Biochemist: The target is a bacterial TNT domain-containing protein, possibly just one domain of it, and the binder is a nanobody.

Target sequence: MKLPVGTLVDRYGYPGGTFVSPVGTPYPMRALPPGSNQKPYTIYKVLKPIDNVAASKIMPWFGEIGLGIQYELPKSVKSYIEAEHLEEVKIGNVKN

Starting nanobody: EVQLVESGGGLVQAGGSLRLSCVASGITLKNNILAWYRQPPGNERDWVATIVLDLTSYADSVKGRFTVSRDNAKNTLYLQMNSLEPEDTATYYCWDGNNRIWGQGTLVTVSS

Here is the predicted structure of the unmutated complex.
Amino acid sequence: MKLPVGTLVDRYGYPGGTFVSPVGTPYPMRALPPGSNQKPYTIYKVLKPIDNVAASKIMPWFGEIGLGIQYELPKSVKSYIEAEHLEEVKIGNVKN
Amino acid sequence: EVQLVESGGGLVQAGGSLRLSCVASGITLKNNILAWYRQPPGNERDWVATIVLDLTSYADSVKGRFTVSRDNAKNTLYLQMNSLEPEDTATYYCWDGNNRIWGQGTLVTVSS
């Protein structure tokens, strides 16, 4: 699938990874490994369309419910930031 | 006490419109990551739309038909649903990502 311009995604993790979710996906629905919520939480906005994205529902894992949407990007978040397909959204002092 | 309370659901014919509200108490929505989810009968809870600051994002199935918005003065999140289809039948929930709380849900039934 394609992520169109204006899409908001987020990630618990560093920009070297390839997985993002629709912004605000509840943490238990992400079914991430224990301790993932200690990694940086970052929101990204799509500035140029991202093609060949694999979208799936996450199965229950690590004792979490899962069932959130996961996007797997063909390249790292960092690569797309450098190519100006993604930009970080600054949300100020809002905790998550 | 911190609460989110949805309202505005009901029975509507296909092609119709509804506006859902989610009123917050005990917290302020202004800078929060806010979302609508829906759970069709017998199915899992699915993402519909998110708003953070002045930015919005939508699931493909609702783009062009649904609009999420926030009224900071009323501390209320809205979902305007137009061109409703029977597949939009679900219980709709609001979600505050910062406080990690759900509303109780409001049922929307779209008949053909």
């Amino acid at each position: 699938m394609k992520l169109p311009v204006g899409t908001l995604v987020d990630r618990y993790g560093y920009p070297g990874g390839t997985f993002v979710s629709p912004v605000g996906t509840p943490y238990p629905m992400r079914a991430l490994p224990p301790g993932s919520n200690q990694k940086p939480y970052t929101i990204y906005k799509v500035l140029k369309p991202i093609d060949n994205v694999a979208a799936s529902k996450i199965m229950p894992w690590f004792g979490e419910i899962g069932l959130g949407i996961q996007y797997e990007l063909p390249k790292s978040v960092k690569s797309y930031i450098e190519a100006e397909h993604l930009e970080e959204v600054k949300i100020g002092n809002v905790k998550n | 006490e911190v609460q989110l309370v949805e309202s505005g659901g009901g029975l509507v014919q296909a092609g119709g419109s509804l506006r859902l509200s989610c009123v917050a108490s005990g917290i302020t929505l202004k800078n929060n990551i806010l979302a609508w989810y829906r759970q069709p009968p017998g199915n899992e809870r699915d993402w519909v739309a998110t708003i953070v600051l002045d930015l919005t994002s939508y699931a493909d199935s609702v783009k062009g038909r649904f609009t999420v918005s926030r009224d900071n003065a009323k501390n209320t999140l809205y979902l305007q649903m137009n061109s409703l289809e029977p597949e939009d039948t679900a219980t709709y929930y609001c979600w505050d990502g910062n406080n990690r709380i759900w509303g109780q849900g409001t049922l929307v039934t779209v008949s053909s």

Where do they meet?

Structural biologist: At a largely hydrophobic surface of strands and loops, including the target's Leu8, Val89, Ile91 and the stretch from Pro22 to Pro26. The nanobody uses framework residues as well as its CDRs, and numbering is sequential along each chain, not an antibody scheme. All structures and outcomes here are computed predictions, with no binding measured.

Biochemist: Each mutant is built on the best design so far and compared with it. What does p.Asn32Arg do in the nanobody's CDR1?

Structural biologist: The modelled interface deteriorates. Asn32 has no steady contact with the target, and with arginine the nanobody cannot be placed reliably, so the contacts offer no explanation. Asparagine stays.

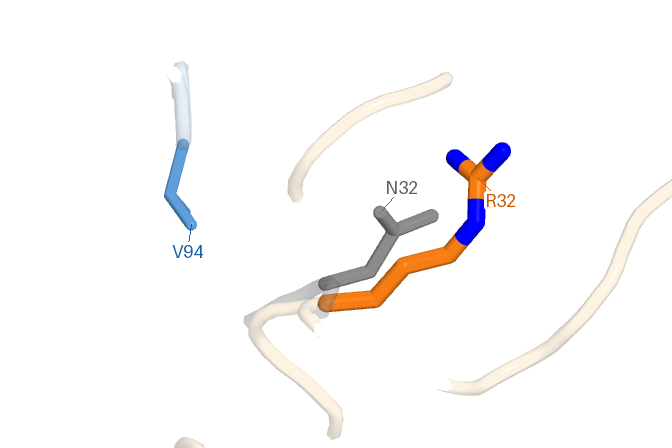
The p.Asn32Arg edit near target Val94, with the old side chain gray, the new one orange and target residues blue. In every panel, a dashed line is a polar contact in that particular model; only those that persist from model to model count as bonds in the text.

Biochemist: And p.Ser57Asp, in CDR2?

Structural biologist: Predicted binding is stronger, making this the best design so far. Ser57 rests against target Leu8 and hydrogen-bonds to its backbone. Aspartate keeps both interactions and also reaches target Thr7, so it probably extends the fit along that strand while remaining short and polar.

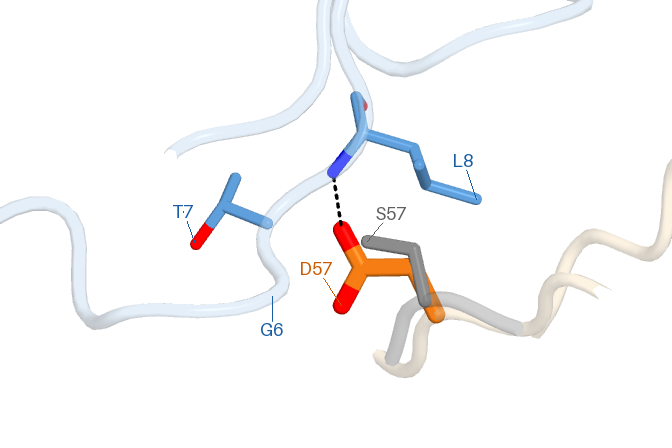
The p.Ser57Asp edit beside target Gly6, Thr7 and Leu8.

Biochemist: With Asp57 in place, what about p.Trp95Tyr in CDR3?

Structural biologist: It is inferior by the score, so tryptophan stays. Both rings lie against target Pro26, but only tryptophan hydrogen-bonds to the backbone of target Gly24, presumably through its indole NH. The nanobody's Asn98 also loses its bond to the target's Lys95 backbone. A new salt bridge from framework Glu44 to target Lys57 apparently does not compensate.

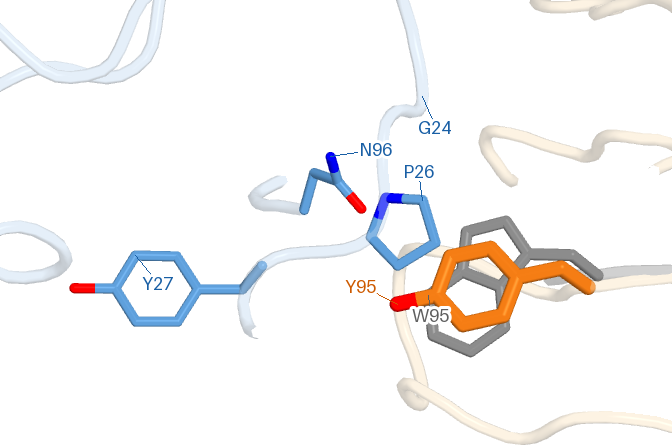
The p.Trp95Tyr edit with target Gly24, Pro26, Tyr27 and Asn96.

Biochemist: How does p.Leu55Phe fare in CDR2?

Structural biologist: Predicted binding is much weaker. Leu55 nestles against target Leu8 and Val89, whereas the phenylalanine mutant has no dependable docking position. Both side chains are hydrophobic, which suggests that shape matters here.

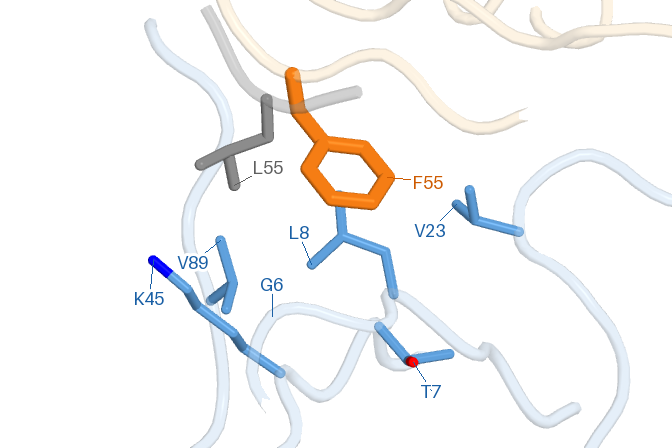
The p.Leu55Phe edit among target residues including Leu8, Lys45 and Val89.

Biochemist: Back in CDR1, what happens with p.Asn32Tyr?

Structural biologist: The modelled interface deteriorates sharply. In the best design so far Asn32 only grazes target Val94, yet tyrosine leaves the binding arrangement uncertain. Like arginine, it is much larger than asparagine, so bulk may disturb the loop.

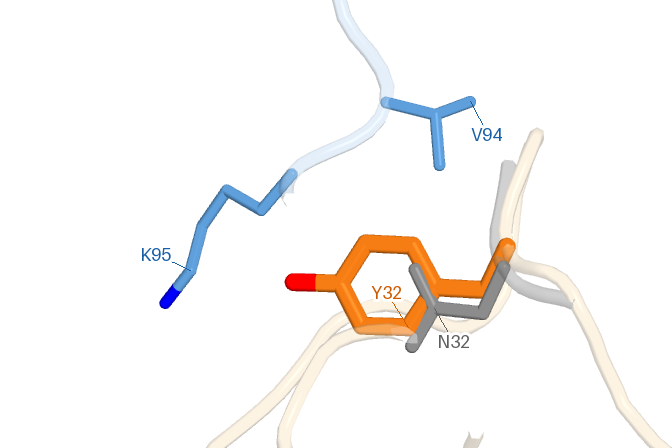
The p.Asn32Tyr edit near target Val94 and Lys95.

Biochemist: What about p.Thr56Ser, in CDR2?

Structural biologist: The score is essentially unchanged, and the edit is not carried forward. Thr56 brushes target Gly6 and Leu8, and serine brushes only Leu8, so the methyl group seems to matter little. The nanobody's Ile33 loses contact with target Val94, and its Asn98 loses the bond to target Lys95, at no evident net cost.

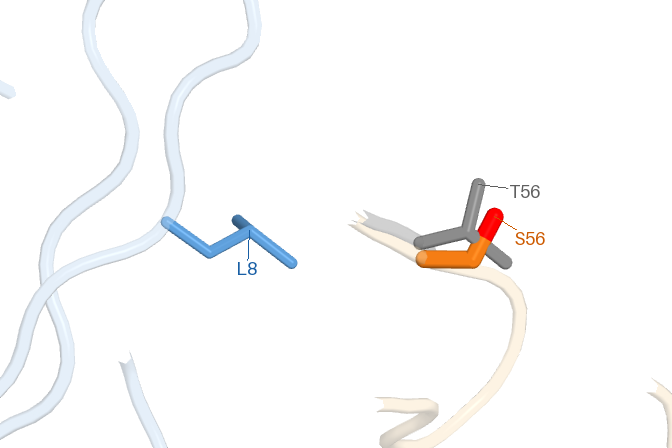
The p.Thr56Ser edit next to target Leu8.

Biochemist: And p.Val52Thr, in the same loop?

Structural biologist: That mutant is far inferior by the score. Val52 lightly touches target Leu8, Val23, Ile43 and Ile91, and with threonine no convincing complex emerges. The two residues are similar in size, so the likely problem is a hydroxyl in hydrophobic surroundings, where it lacks a hydrogen-bonding partner.

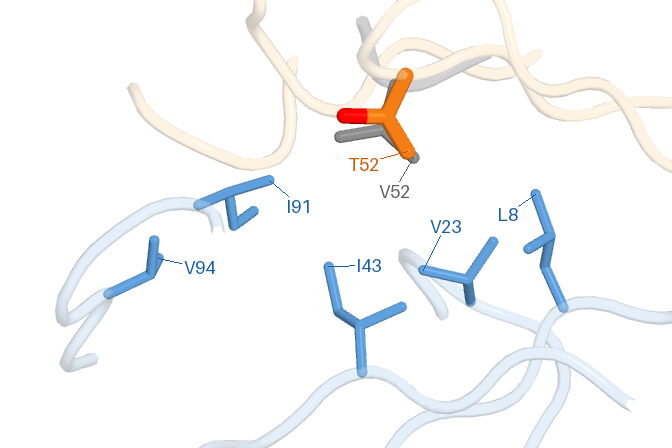
The p.Val52Thr edit with target Leu8, Val23, Ile43, Ile91 and Val94.

Biochemist: What does p.Thr50Ser do, also in CDR2?

Structural biologist: The modelled interface improves, and this becomes the best design so far. Serine keeps threonine's hydrogen bond to the backbone of target Val23 but gives up the packing against that residue. The nanobody's Ile33 and Val52 now press against target Ile91, although its Asn98 loses the bond to target Lys95. Removing the methyl may let the hydrophobic surfaces settle closer.

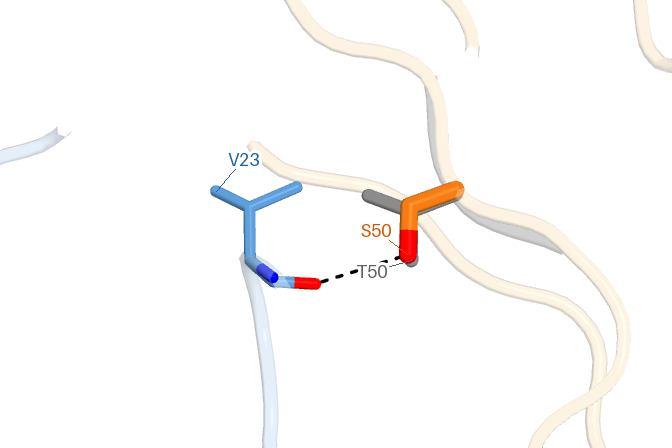
The p.Thr50Ser edit beside target Val23.

Biochemist: Carrying Ser50 and Asp57, how does p.Leu55Tyr compare?

Structural biologist: Predicted binding is far weaker. Tyrosine still meets target Leu8 and Val89, as leucine does, and adds Lys45, so the contacts alone do not explain the drop. As with phenylalanine, a flat ring may fit less well than a branched aliphatic side chain.

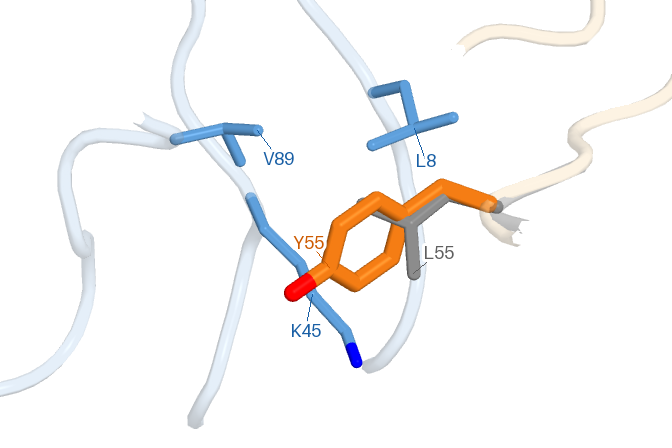
The p.Leu55Tyr edit with target Leu8, Lys45 and Val89.

Biochemist: And reversing a charge with p.Asp57Arg?

Structural biologist: By the score it is greatly inferior. Aspartate lies along target Thr7 and Leu8 and bonds to the Leu8 backbone, while the arginine mutant finds no reliable placement. Length or positive charge could be responsible, and this edit changes both.

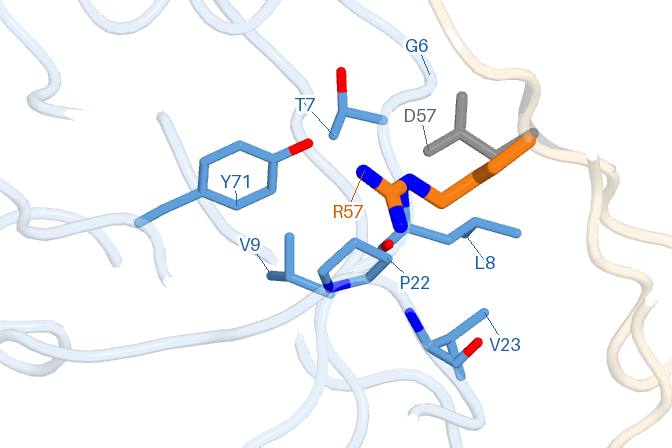
The p.Asp57Arg mutant laid onto the earlier design's pose, with target residues including Thr7, Leu8 and Tyr71.

Biochemist: What comes of p.Leu55Pro?

Structural biologist: The modelled interface deteriorates severely, and the position of the nanobody becomes uncertain. Proline lacks leucine's reach toward target Leu8 and Val89. It also restricts the backbone and removes an amide hydrogen, which could distort CDR2.

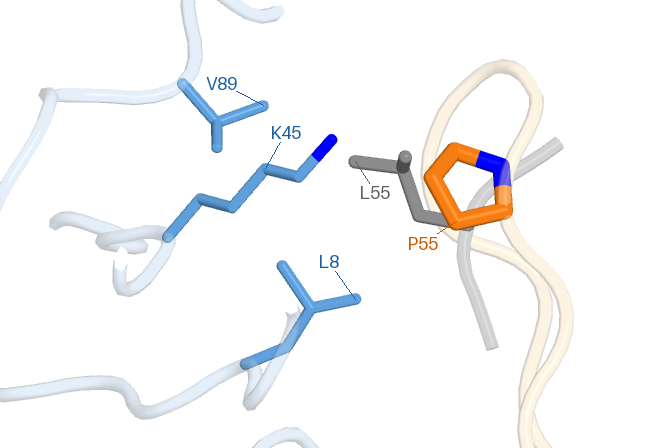
The p.Leu55Pro edit near target Leu8, Lys45 and Val89.

Biochemist: And p.Leu55Phe again, now with Ser50 present?

Structural biologist: Once more, predicted binding is much weaker. Leucine's fit against target Leu8 and Val89 gives way to a complex that cannot be modelled with confidence. Phenylalanine is thus disfavored with either threonine or serine at nanobody position 50.

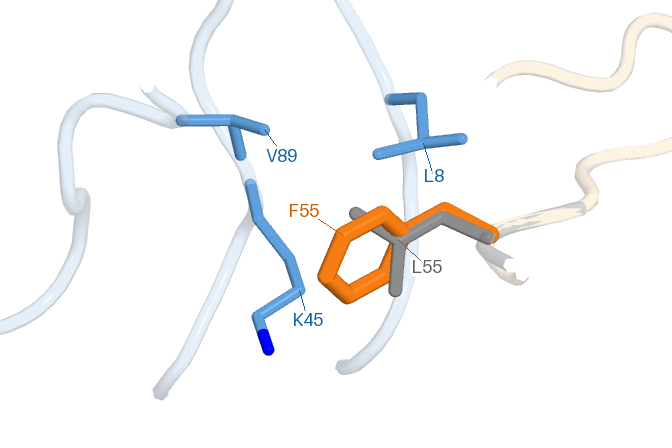
The p.Leu55Phe edit in the Ser50 background, with target Leu8, Lys45 and Val89.

Biochemist: In CDR3, what is the effect of p.Arg100Pro?

Structural biologist: The mutant is markedly inferior by the score. Arg100 hydrogen-bonds to target Tyr12 and to the backbone of target Asn96, while proline makes no lasting contact. Losing those bonds is a plausible cause, though proline may also reshape the loop.

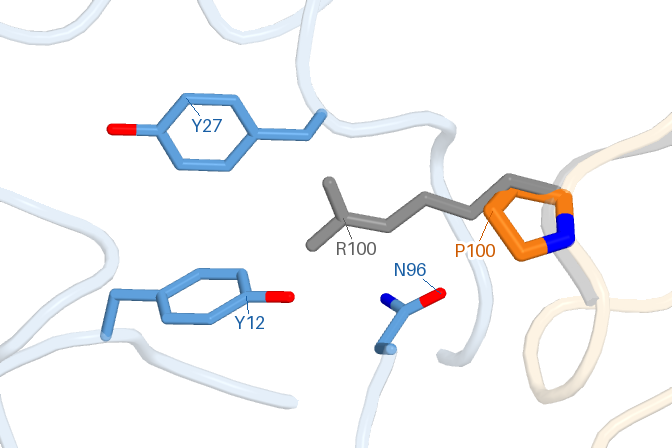
The p.Arg100Pro edit with target Tyr12, Tyr27 and Asn96.

Biochemist: How about p.Asn31Ile, in CDR1?

Structural biologist: Predicted binding weakens greatly. Asn31 just skims target Val94, and the isoleucine mutant has no well-defined bound position. So light a contact explains little, but a polar residue may help this loop hold its shape.

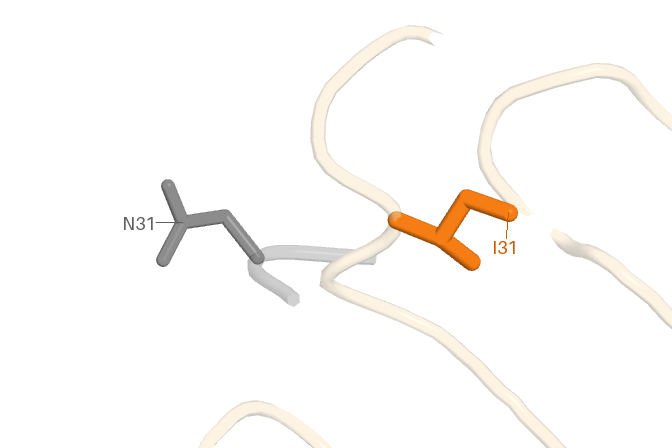
The p.Asn31Ile mutant laid onto the earlier design's pose, with no target residue close enough to be drawn.

Biochemist: What happens with p.Gly97Lys in CDR3?

Structural biologist: It is superior by the score and is now the best design so far. Gly97 hardly reaches target Asn96, whereas lysine lies against target Tyr12, Gly24 and Tyr41 and hydrogen-bonds to Tyr12. Its hydrocarbon stem and terminal amine probably suit these tyrosines, which offer both rings and hydroxyls. The nanobody's Ser50 also gains packing against target Val23, while its Arg100 loses the bond to target Asn96.

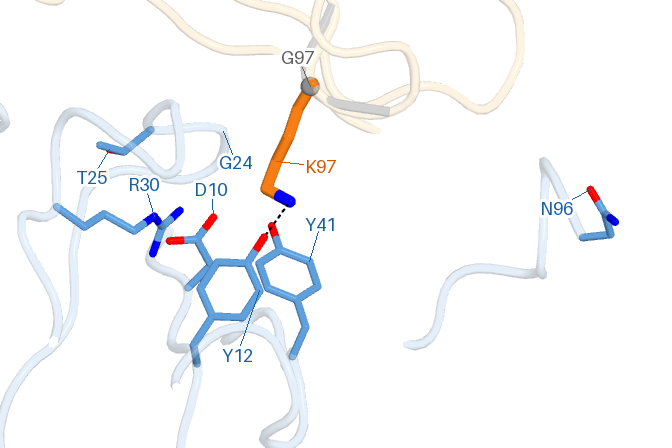
The p.Gly97Lys edit among target residues including Tyr12, Gly24 and Tyr41.

Biochemist: With Lys97 kept, what about p.Asn98Gln next door?

Structural biologist: The modelled interface deteriorates substantially. Asn98 makes a glancing contact with target Val94, and glutamine makes an equally faint one with Ile91 instead. That exchange does not account for so large an effect.

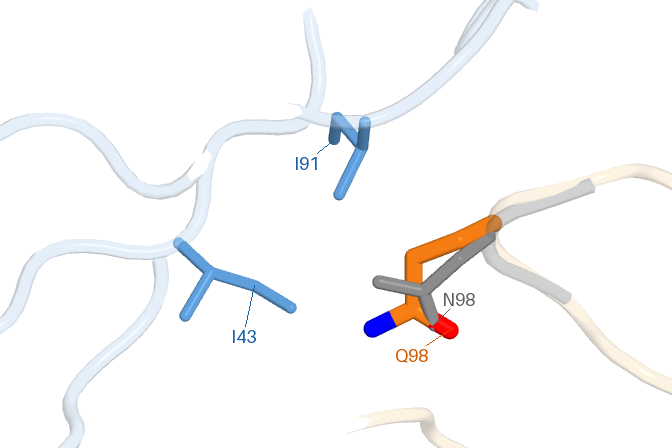
The p.Asn98Gln edit, with the old binder laid onto the new pose, near target Ile43 and Ile91.

Biochemist: And p.Asp57Trp, in CDR2?

Structural biologist: Predicted binding is far weaker. Aspartate's snug position along target Thr7 and Leu8 is replaced by an uncertain docking. Together with arginine, this suggests there is little room for a large side chain, charged or not.

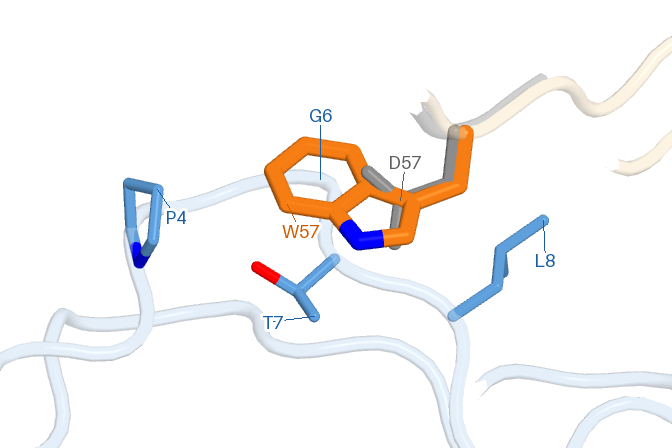
The p.Asp57Trp edit with target Pro4, Gly6, Thr7 and Leu8.

Biochemist: Which design is best overall?

Structural biologist: The one carrying p.Thr50Ser/p.Ser57Asp/p.Gly97Lys. It is far superior to the starting nanobody by the score, and its interface is predicted with confidence.

Final sequence: EVQLVESGGGLVQAGGSLRLSCVASGITLKNNILAWYRQPPGNERDWVASIVLDLTDYADSVKGRFTVSRDNAKNTLYLQMNSLEPEDTATYYCWDKNNRIWGQGTLVTVSS

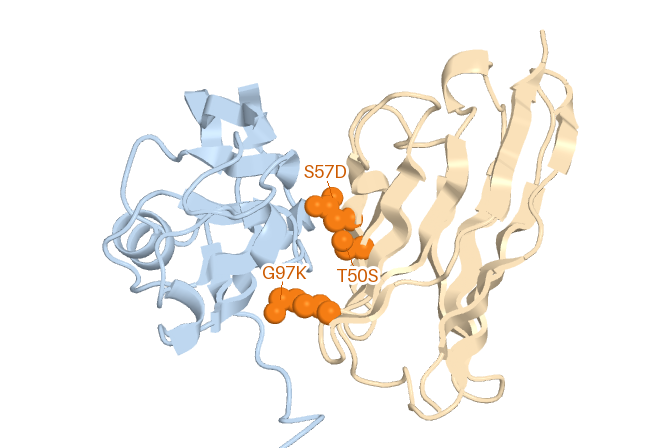
The whole final complex, with the target pale blue, the nanobody pale orange and the side chains that differ from the start as orange spheres.

Biochemist: So what does this target want from a binder?

Structural biologist: The predictions favor aliphatic side chains against its hydrophobic patch, with the nanobody's Leu55 on target Leu8 and Val89, and Val52 near Ile91. They favor short polar residues that bond to the target's backbone, namely Ser50 at Val23 and Asp57 at Leu8. In CDR3 they favor Trp95, which bonds to target Gly24 and covers Pro26, and a long hydrogen-bond donor, Lys97, reaching target Tyr12.

Other contacts persist from the start but are untested by edits. The nanobody's Ile33 and Leu53 add hydrophobic packing, its framework Tyr37, Trp47 and Trp102 cover target Pro22 and Pro26, and its Asp46 forms a salt bridge with target Lys57.

On the nanobody, the predictions argue against aromatic rings or proline at 55, bulk at 32 or 57, a hydroxyl at 52, tyrosine at 95 and proline at 100. They also favor keeping Asn31 and Asn98, even though both touch the target only modestly.